Client: Which surface of the target does this nanobody cover? The target is a DUF2442 domain-containing protein from the Terrabacteria group.

Target sequence: MSSSIVHHPNSPPKATSARVSDEHLVVVLADGRELTVPLAWFDWLASAAPAQRVDLEIVEGGHGIWWPSLDDGLSVAGLMGVSEGD

Starting nanobody: QVQLQESGGGLVQAGGSLTLSCAVSGLKSSYNLLGWFRQAPGKEREFVAAIYWIGGNTYYTDSVKGRFTISRDNAKNTVFLQMNSLKPEDTAVYYCAAGRAFDPDSVSLEERYDYWGQGTQVTVSS

In silico complex, binder last:
Amino acid sequence: MSSSIVHHPNSPPKATSARVSDEHLVVVLADGRELTVPLAWFDWLASAAPAQRVDLEIVEGGHGIWWPSLDDGLSVAGLMGVSEGD
Amino acid sequence: QVQLQESGGGLVQAGGSLTLSCAVSGLKSSYNLLGWFRQAPGKEREFVAAIYWIGGNTYYTDSVKGRFTISRDNAKNTVFLQMNSLKPEDTAVYYCAAGRAFDPDSVSLEERYDYWGQGTQVTVSS
Repeated sequence: MSSSIVHHPNSPPKATSARVSDEHLVVVLADGRELTVPLAWFDWLASAAPAQRVDLEIVEGGHGIWWPSLDDGLSVAGLMGVSEGD
Repeated sequence: QVQLQESGGGLVQAGGSLTLSCAVSGLKSSYNLLGWFRQAPGKEREFVAAIYWIGGNTYYTDSVKGRFTISRDNAKNTVFLQMNSLKPEDTAVYYCAAGRAFDPDSVSLEERYDYWGQGTQVTVSS
């Protein structure tokens, strides 16, 4: 029997990486999807200097994206909710 | 900076309803998690419900599912807990809390919540 880890379709989404362009945040998910959201949705991120916006890290095992120089961050689950619902 | 102020507590008969409010100010986006906890006399504080500001995802402890609803009004920076079908075991001080929890499995952990309100008493009589 292979590993005891079983991947379910409704497992929480996890980010493996993220990147910031001039207008968008792109989050690469472990299931192969890319989530793209406008930076304008997040005033603190959109108004930051370009160097600060690209200085990010994936945290909490892929559940969060953190910007150390801005002392703020985003939940991957929260981003999925916004992109799916409205 | 961050301030949490609960209101709406009181005395209610079993089977009744009550709405708690929590006015919030000063939150950064990373404090994306607003929750309700409760503490009955002589017991440990326990998780009741939580909501993400961004996304609106909601989470509940099993004993309140179907009876309690957490919601938010972003324009008023307010989180609500609508409590229906109240039981005497729901009697407690209810606390609003704000935290940083990106992993949904950790939304019930008290250590993820850095800011706490003063609490509001809910008493359910039989």

Consultant: It covers strands carrying target H63, W66 and D71 to S75, plus nearby F42, W44 and E60. Numbering is sequential along each chain, with no antibody scheme. Every structure and outcome here is computed, without experimental confirmation. Each mutant is compared with the parent, the best design so far.

Client: Is the binder improved by W53→R + V107→T? Neither original residue steadily touches the target.

Consultant: It appears so in the prediction, and both carry forward. The new residues make no steady contact either, but binder S30 gains packing with target G73, and binder Y52 with target G78. The effect may be indirect.

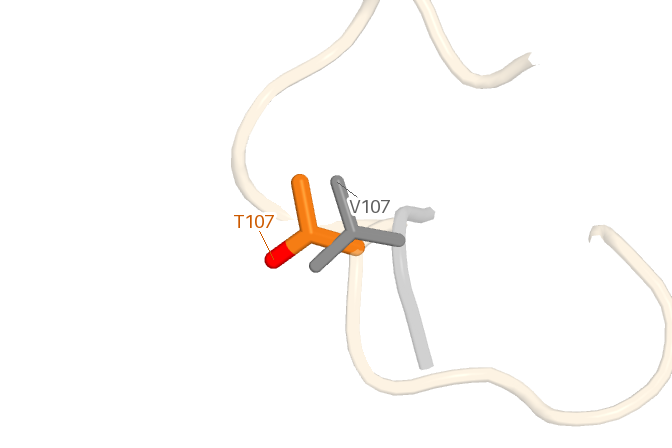
V107→T, with no target residue close enough to draw; close-ups show old side chains gray, new ones orange and target residues blue. In every panel, a dashed line is a polar contact in that particular model; the description keeps to bonds found in a majority of the models.

Client: Binder Y31, in CDR1, has no steady contact. Would dropping Y31→V mean missing a better binder?

Consultant: No, predicted binding declines sharply. No reliable pose emerges, and the contacts don't explain why.

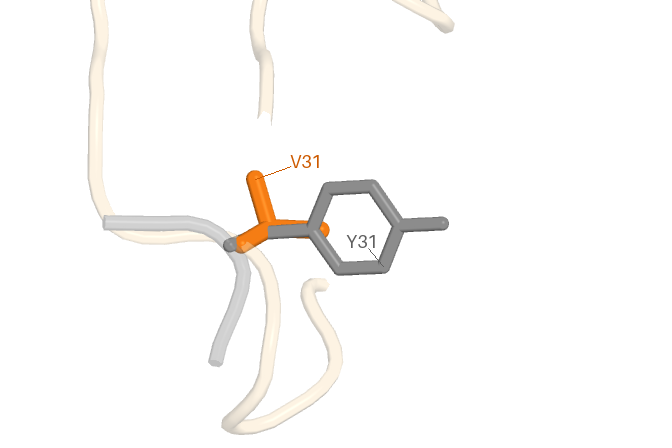
Y31→V laid onto the parent's pose, with no target residue within drawing range.

Client: Where does S30→N + Y52→W stand? Binder S30 touches target W66 and hydrogen-bonds to D72 and G73; binder Y52 lies against target A77 and G78.

Consultant: Far behind the parent, as modelled, with no convincing pose. Either larger side chain might crowd its site.

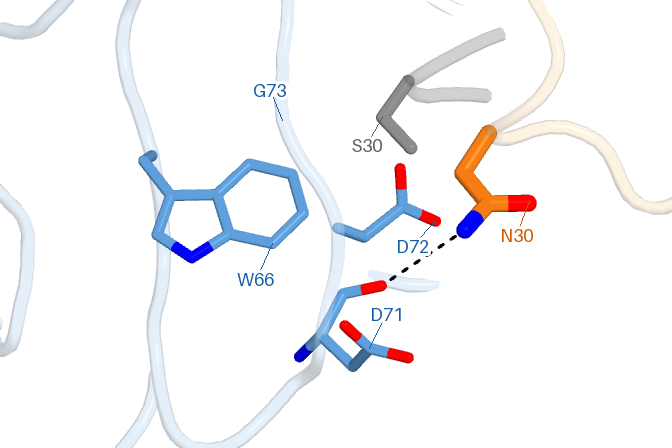
S30→N with target W66, D71, D72 and G73.

Client: Binder G55 grazes target G78, G81 and V82, while binder F102 nestles among target V59, E60, H63, G64 and G73 to S75. G55→F + F102→L binds about like the parent: true or false?

Consultant: False; it is predicted to bind far worse, and its placement is uncertain. Leucine may underfill the ring's site, or the added phenylalanine may clash.

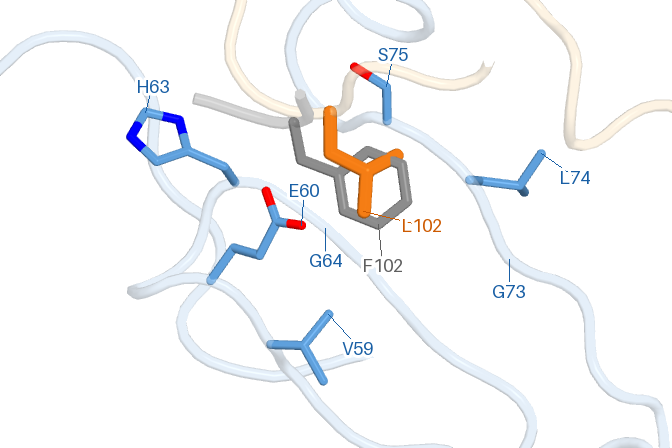
F102→L with target V59, E60, H63, G64 and G73 to S75.

Client: Does S106→L enhance affinity? This CDR3 serine has no stable target contact.

Consultant: Yes, predicted affinity rises greatly, making this the parent. Leucine has no stable contact either, so the contacts leave the gain unexplained.

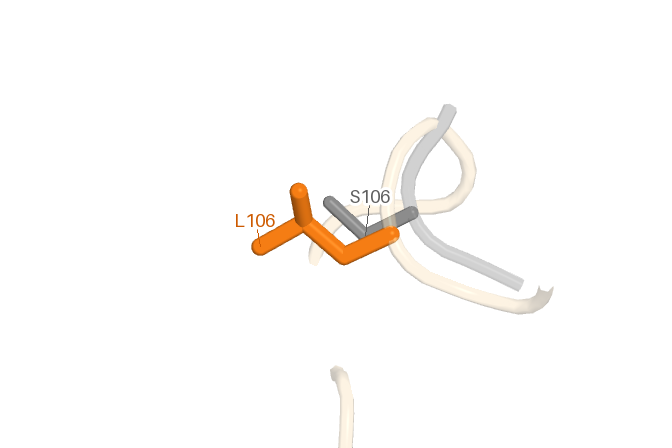
S106→L, with no target residue near enough to draw.

Client: Does Y31→F + T107→V help? Neither binder position consistently meets the target.

Consultant: Apparently not; computed binding worsens greatly. Neither replacement gains a contact, while binder K28 loses packing with target D72, and binder S30 its backbone bond to target G73. CDR1 may be disturbed indirectly.

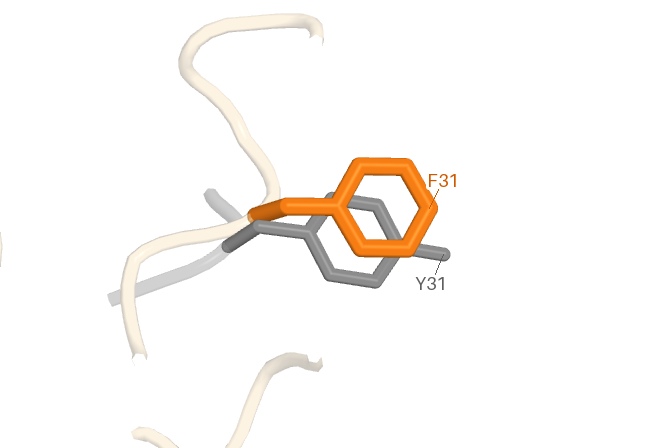
Y31→F, with no target residue in drawing range.

Client: Binder D103 bonds through its backbone to target E60 and touches H63; binder P104 touches target P12 and H63. Would skipping D103→Y + P104→L cost me a better binder?

Consultant: No, expected binding falls steeply, with no dependable pose. Losing proline's rigidity could unsettle CDR3, though the two mutations aren't separated here.

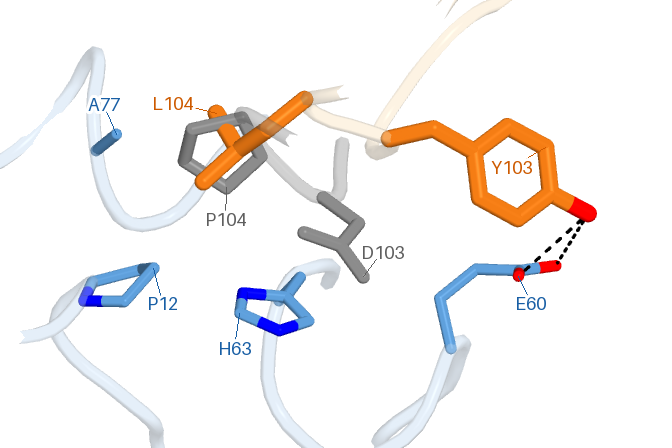
D103→Y + P104→L with target P12, E60, H63 and A77.

Client: How does S29→V + S30→T compare? Binder S29 hydrogen-bonds to target W44 and D72, and binder S30 engages target W66, D72 and G73.

Consultant: It is predicted to trail the parent badly. Valine still touches W44 but loses both hydrogen bonds; threonine keeps only D72. Branched side chains may fit this close approach poorly.

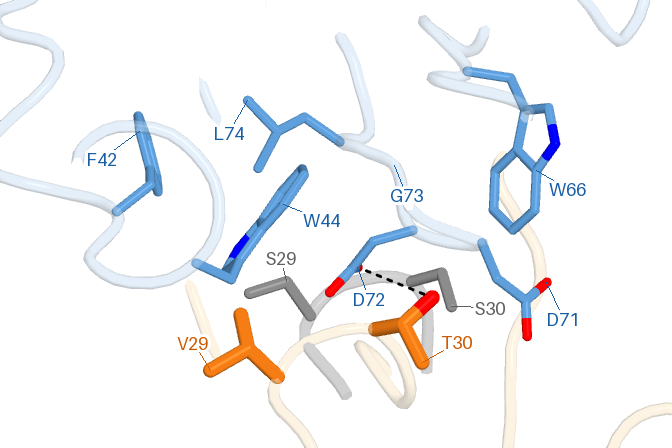
S29→V + S30→T with target residues including W44, W66, D72 and G73.

Client: On the current parent, binder Y31 still lacks steady contact. My claim is that Y31→V leaves binding about equal. True?

Consultant: False; modelled binding is worse. Valine makes no steady contact either. Perhaps tyrosine supports the loop's shape in a way the tested replacements cannot.

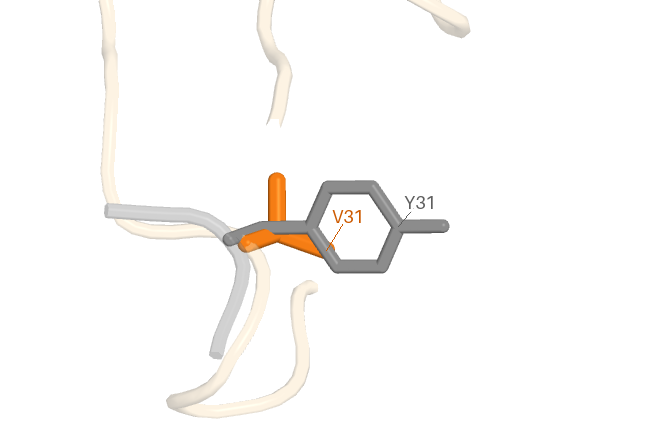
Y31→V, with no target residue close enough to show.

Client: Binder N32 rests against target S75. Does N32→S raise affinity?

Consultant: No, predicted affinity is much diminished. Serine scarcely reaches S75, and binder Y52 loses target G78, suggesting that asparagine's extra length matters.

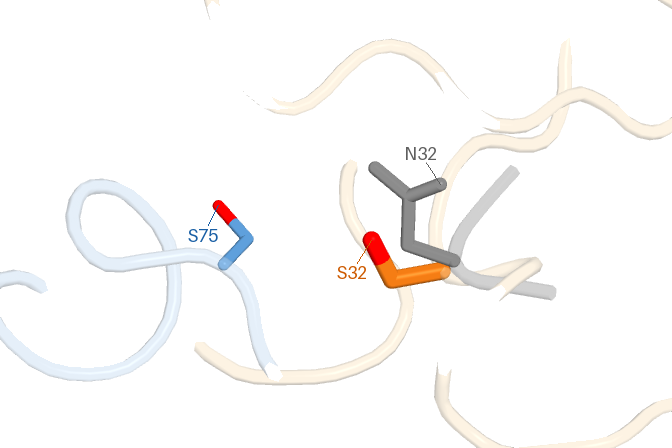
N32→S with target S75.

Client: Is D103→K an improvement? That aspartate contacts target E60 and H63.

Consultant: It appears not; computed binding is far worse. Lysine keeps H63 but loses the backbone bond to E60, and binder P104 leaves H63. The longer, oppositely charged side chain may displace the loop.

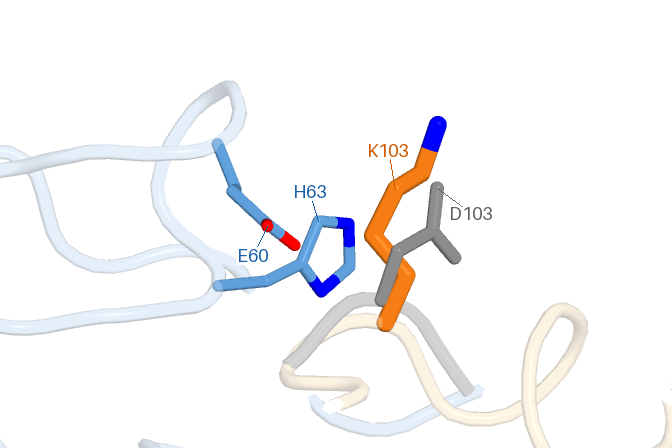
D103→K with target E60 and H63.

Client: Binder K28 forms a salt bridge and hydrogen bond with target D71 and touches D72; binder I54 touches target F42. Would I miss a better binder by omitting K28→N + I54→L?

Consultant: No, predicted binding drops heavily. Leucine adds target G78, L79 and V82, but asparagine only brushes D72, and binder S29 loses target W44. The extra packing probably cannot offset losing D71 and W44.

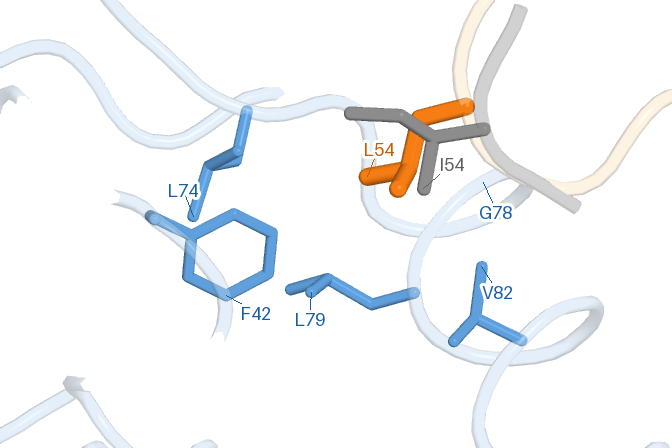
I54→L with target F42, L74, G78, L79 and V82.

Client: Where does L33→A + G55→N rank? Binder L33 has no steady contact, and G55 only skims target G78, G81 and V82.

Consultant: Ahead in the predictions, so it becomes the parent. Asparagine hydrogen-bonds to the target backbone at A77, G78 and M80, while alanine makes no steady contact. CDR3 trades its backbone bonds to target E60 for one to S75. An amide plausibly suits the exposed backbone at this helix end, though neither mutation is tested alone.

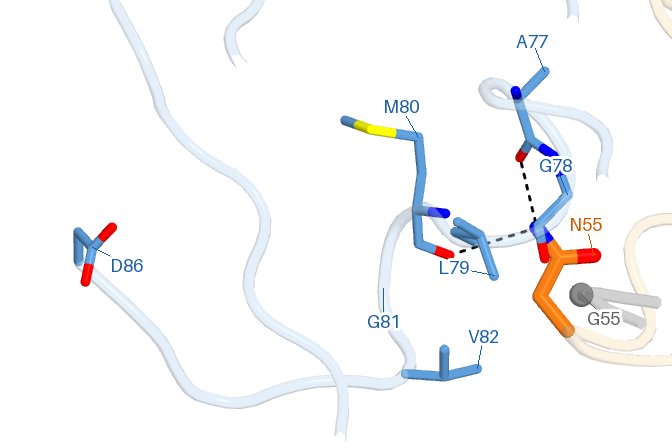
G55→N with target A77 to V82 and D86.

Client: Binder Y52 touches target A77 and G78; binder F102 sits on the strands, now including target W66. True or false: Y52→L + F102→V matches the parent?

Consultant: False; expected binding is far weaker, without a trustworthy pose. Replacing two aromatic rings with smaller groups probably sacrifices packing.

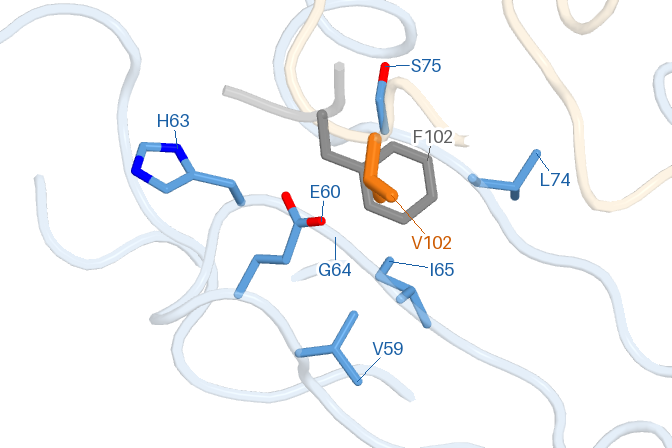
F102→V with target residues including V59, H63, G64 and S75.

Client: Does Y52→D + N55→G enhance affinity? Both original residues contact target A77 and G78, and the asparagine also bonds to M80.

Consultant: No, modelled affinity is diminished. Aspartate gains a hydrogen bond to target S75, but the tyrosine's packing and asparagine's bonds disappear. That fits a useful role for binder N55 without isolating it.

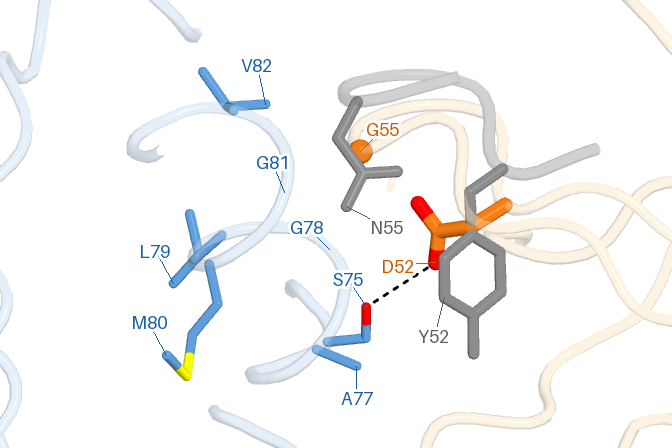
Y52→D + N55→G with target S75 and A77 to V82.

Client: Binder S30 engages target W66, D72 and G73, and binder I54 now meets target F42 and L79. Is S30→Y + I54→Y better?

Consultant: Apparently not; predicted binding is far worse. Both rings find packing, but the side-chain bond to target D72 goes and the pose shifts, possibly to accommodate their bulk.

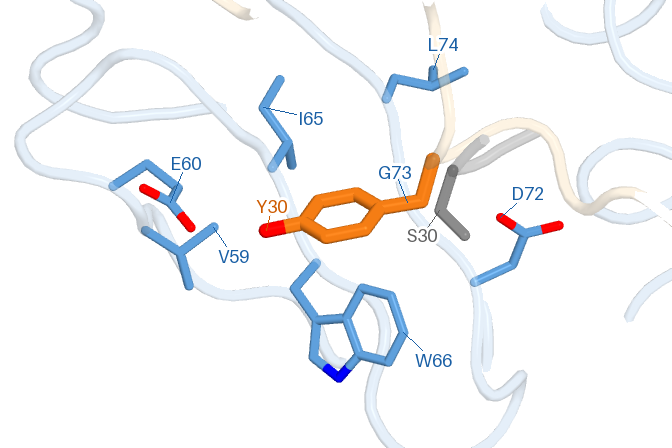
S30→Y with target residues including V59, W66, D72 and G73.

Client: Binder S29 holds target W44 and D72, and binder F102 covers the patch around target G64. Would leaving out S29→G + F102→W forfeit a gain?

Consultant: No, computed binding declines greatly. Glycine loses W44, while tryptophan keeps most of the ring's contacts but not target L74. Binder S30 also loses packing, so a looser CDR1 may contribute.

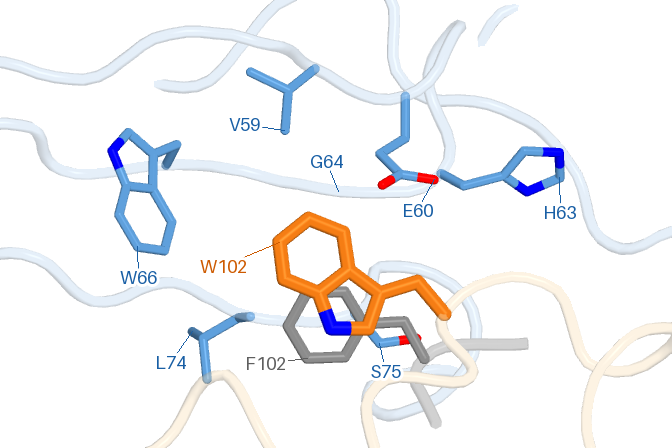
F102→W with target V59, E60, H63, G64, W66, L74 and S75.

Client: Where does S30→Q + I54→Y stand? The serine contacts target W66, D72 and G73, the isoleucine target F42 and L79.

Consultant: About level in predicted binding, so the parent stays. Glutamine keeps the backbone bonds and adds a hydrogen bond to target D71's backbone; tyrosine meets target F42, L74, G78 and D86. Since the mutant with S30→Y shares I54→Y, tyrosine at 30 is the likely liability there.

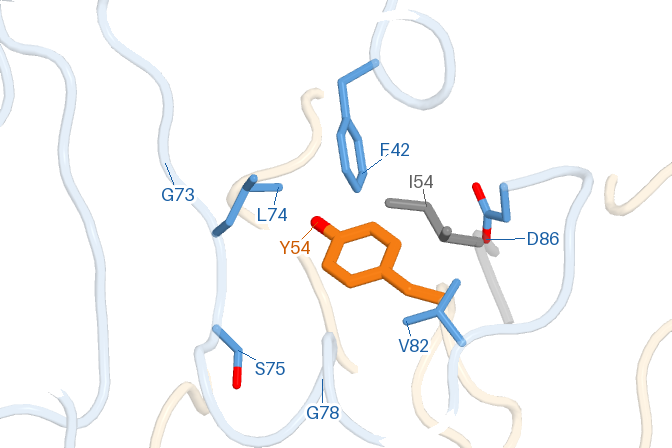
I54→Y with target residues including F42, L74, G78 and D86.

Client: Which design is best overall?

Consultant: The one carrying L33→A + W53→R + G55→N + S106→L + V107→T. It has a confidently modelled interface and is predicted to bind far better than the start.

Its sequence: QVQLQESGGGLVQAGGSLTLSCAVSGLKSSYNALGWFRQAPGKEREFVAAIYRINGNTYYTDSVKGRFTISRDNAKNTVFLQMNSLKPEDTAVYYCAAGRAFDPDLTSLEERYDYWGQGTQVTVSS

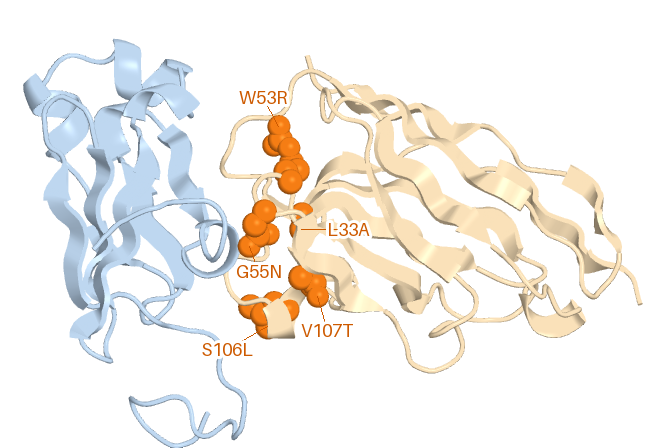
The final complex, with the target pale blue, the binder pale orange and side chains that differ from the start as orange spheres.

Client: What does this target want from a binder?

Consultant: The predictions favor a polar CDR1: positive K28 against target D71, small serines at 29 and 30 bonding to target W44 and D72, and N32 reaching target S75. Glutamine at 30 appears tolerated alongside tyrosine at 54.

In CDR2, they favor aromatic Y52 against the target helix, hydrophobic I54 against target F42 and L79, and the N55 amide at the helix end. In CDR3, they favor F102 across the strands, followed by D103 and P104. Binder R100 on target W66 and the salt bridge from binder R112 to target E60 are present but untested.

Away from direct contact, they favor keeping binder Y31 and L106, along with A33, R53 and T107, whose individual roles are unresolved. They disfavor a ring at 30, serine at 32 and lysine at 103. Every mutant replacing binder K28, S29, Y52 or F102 also fares worse, though always with a second mutation present.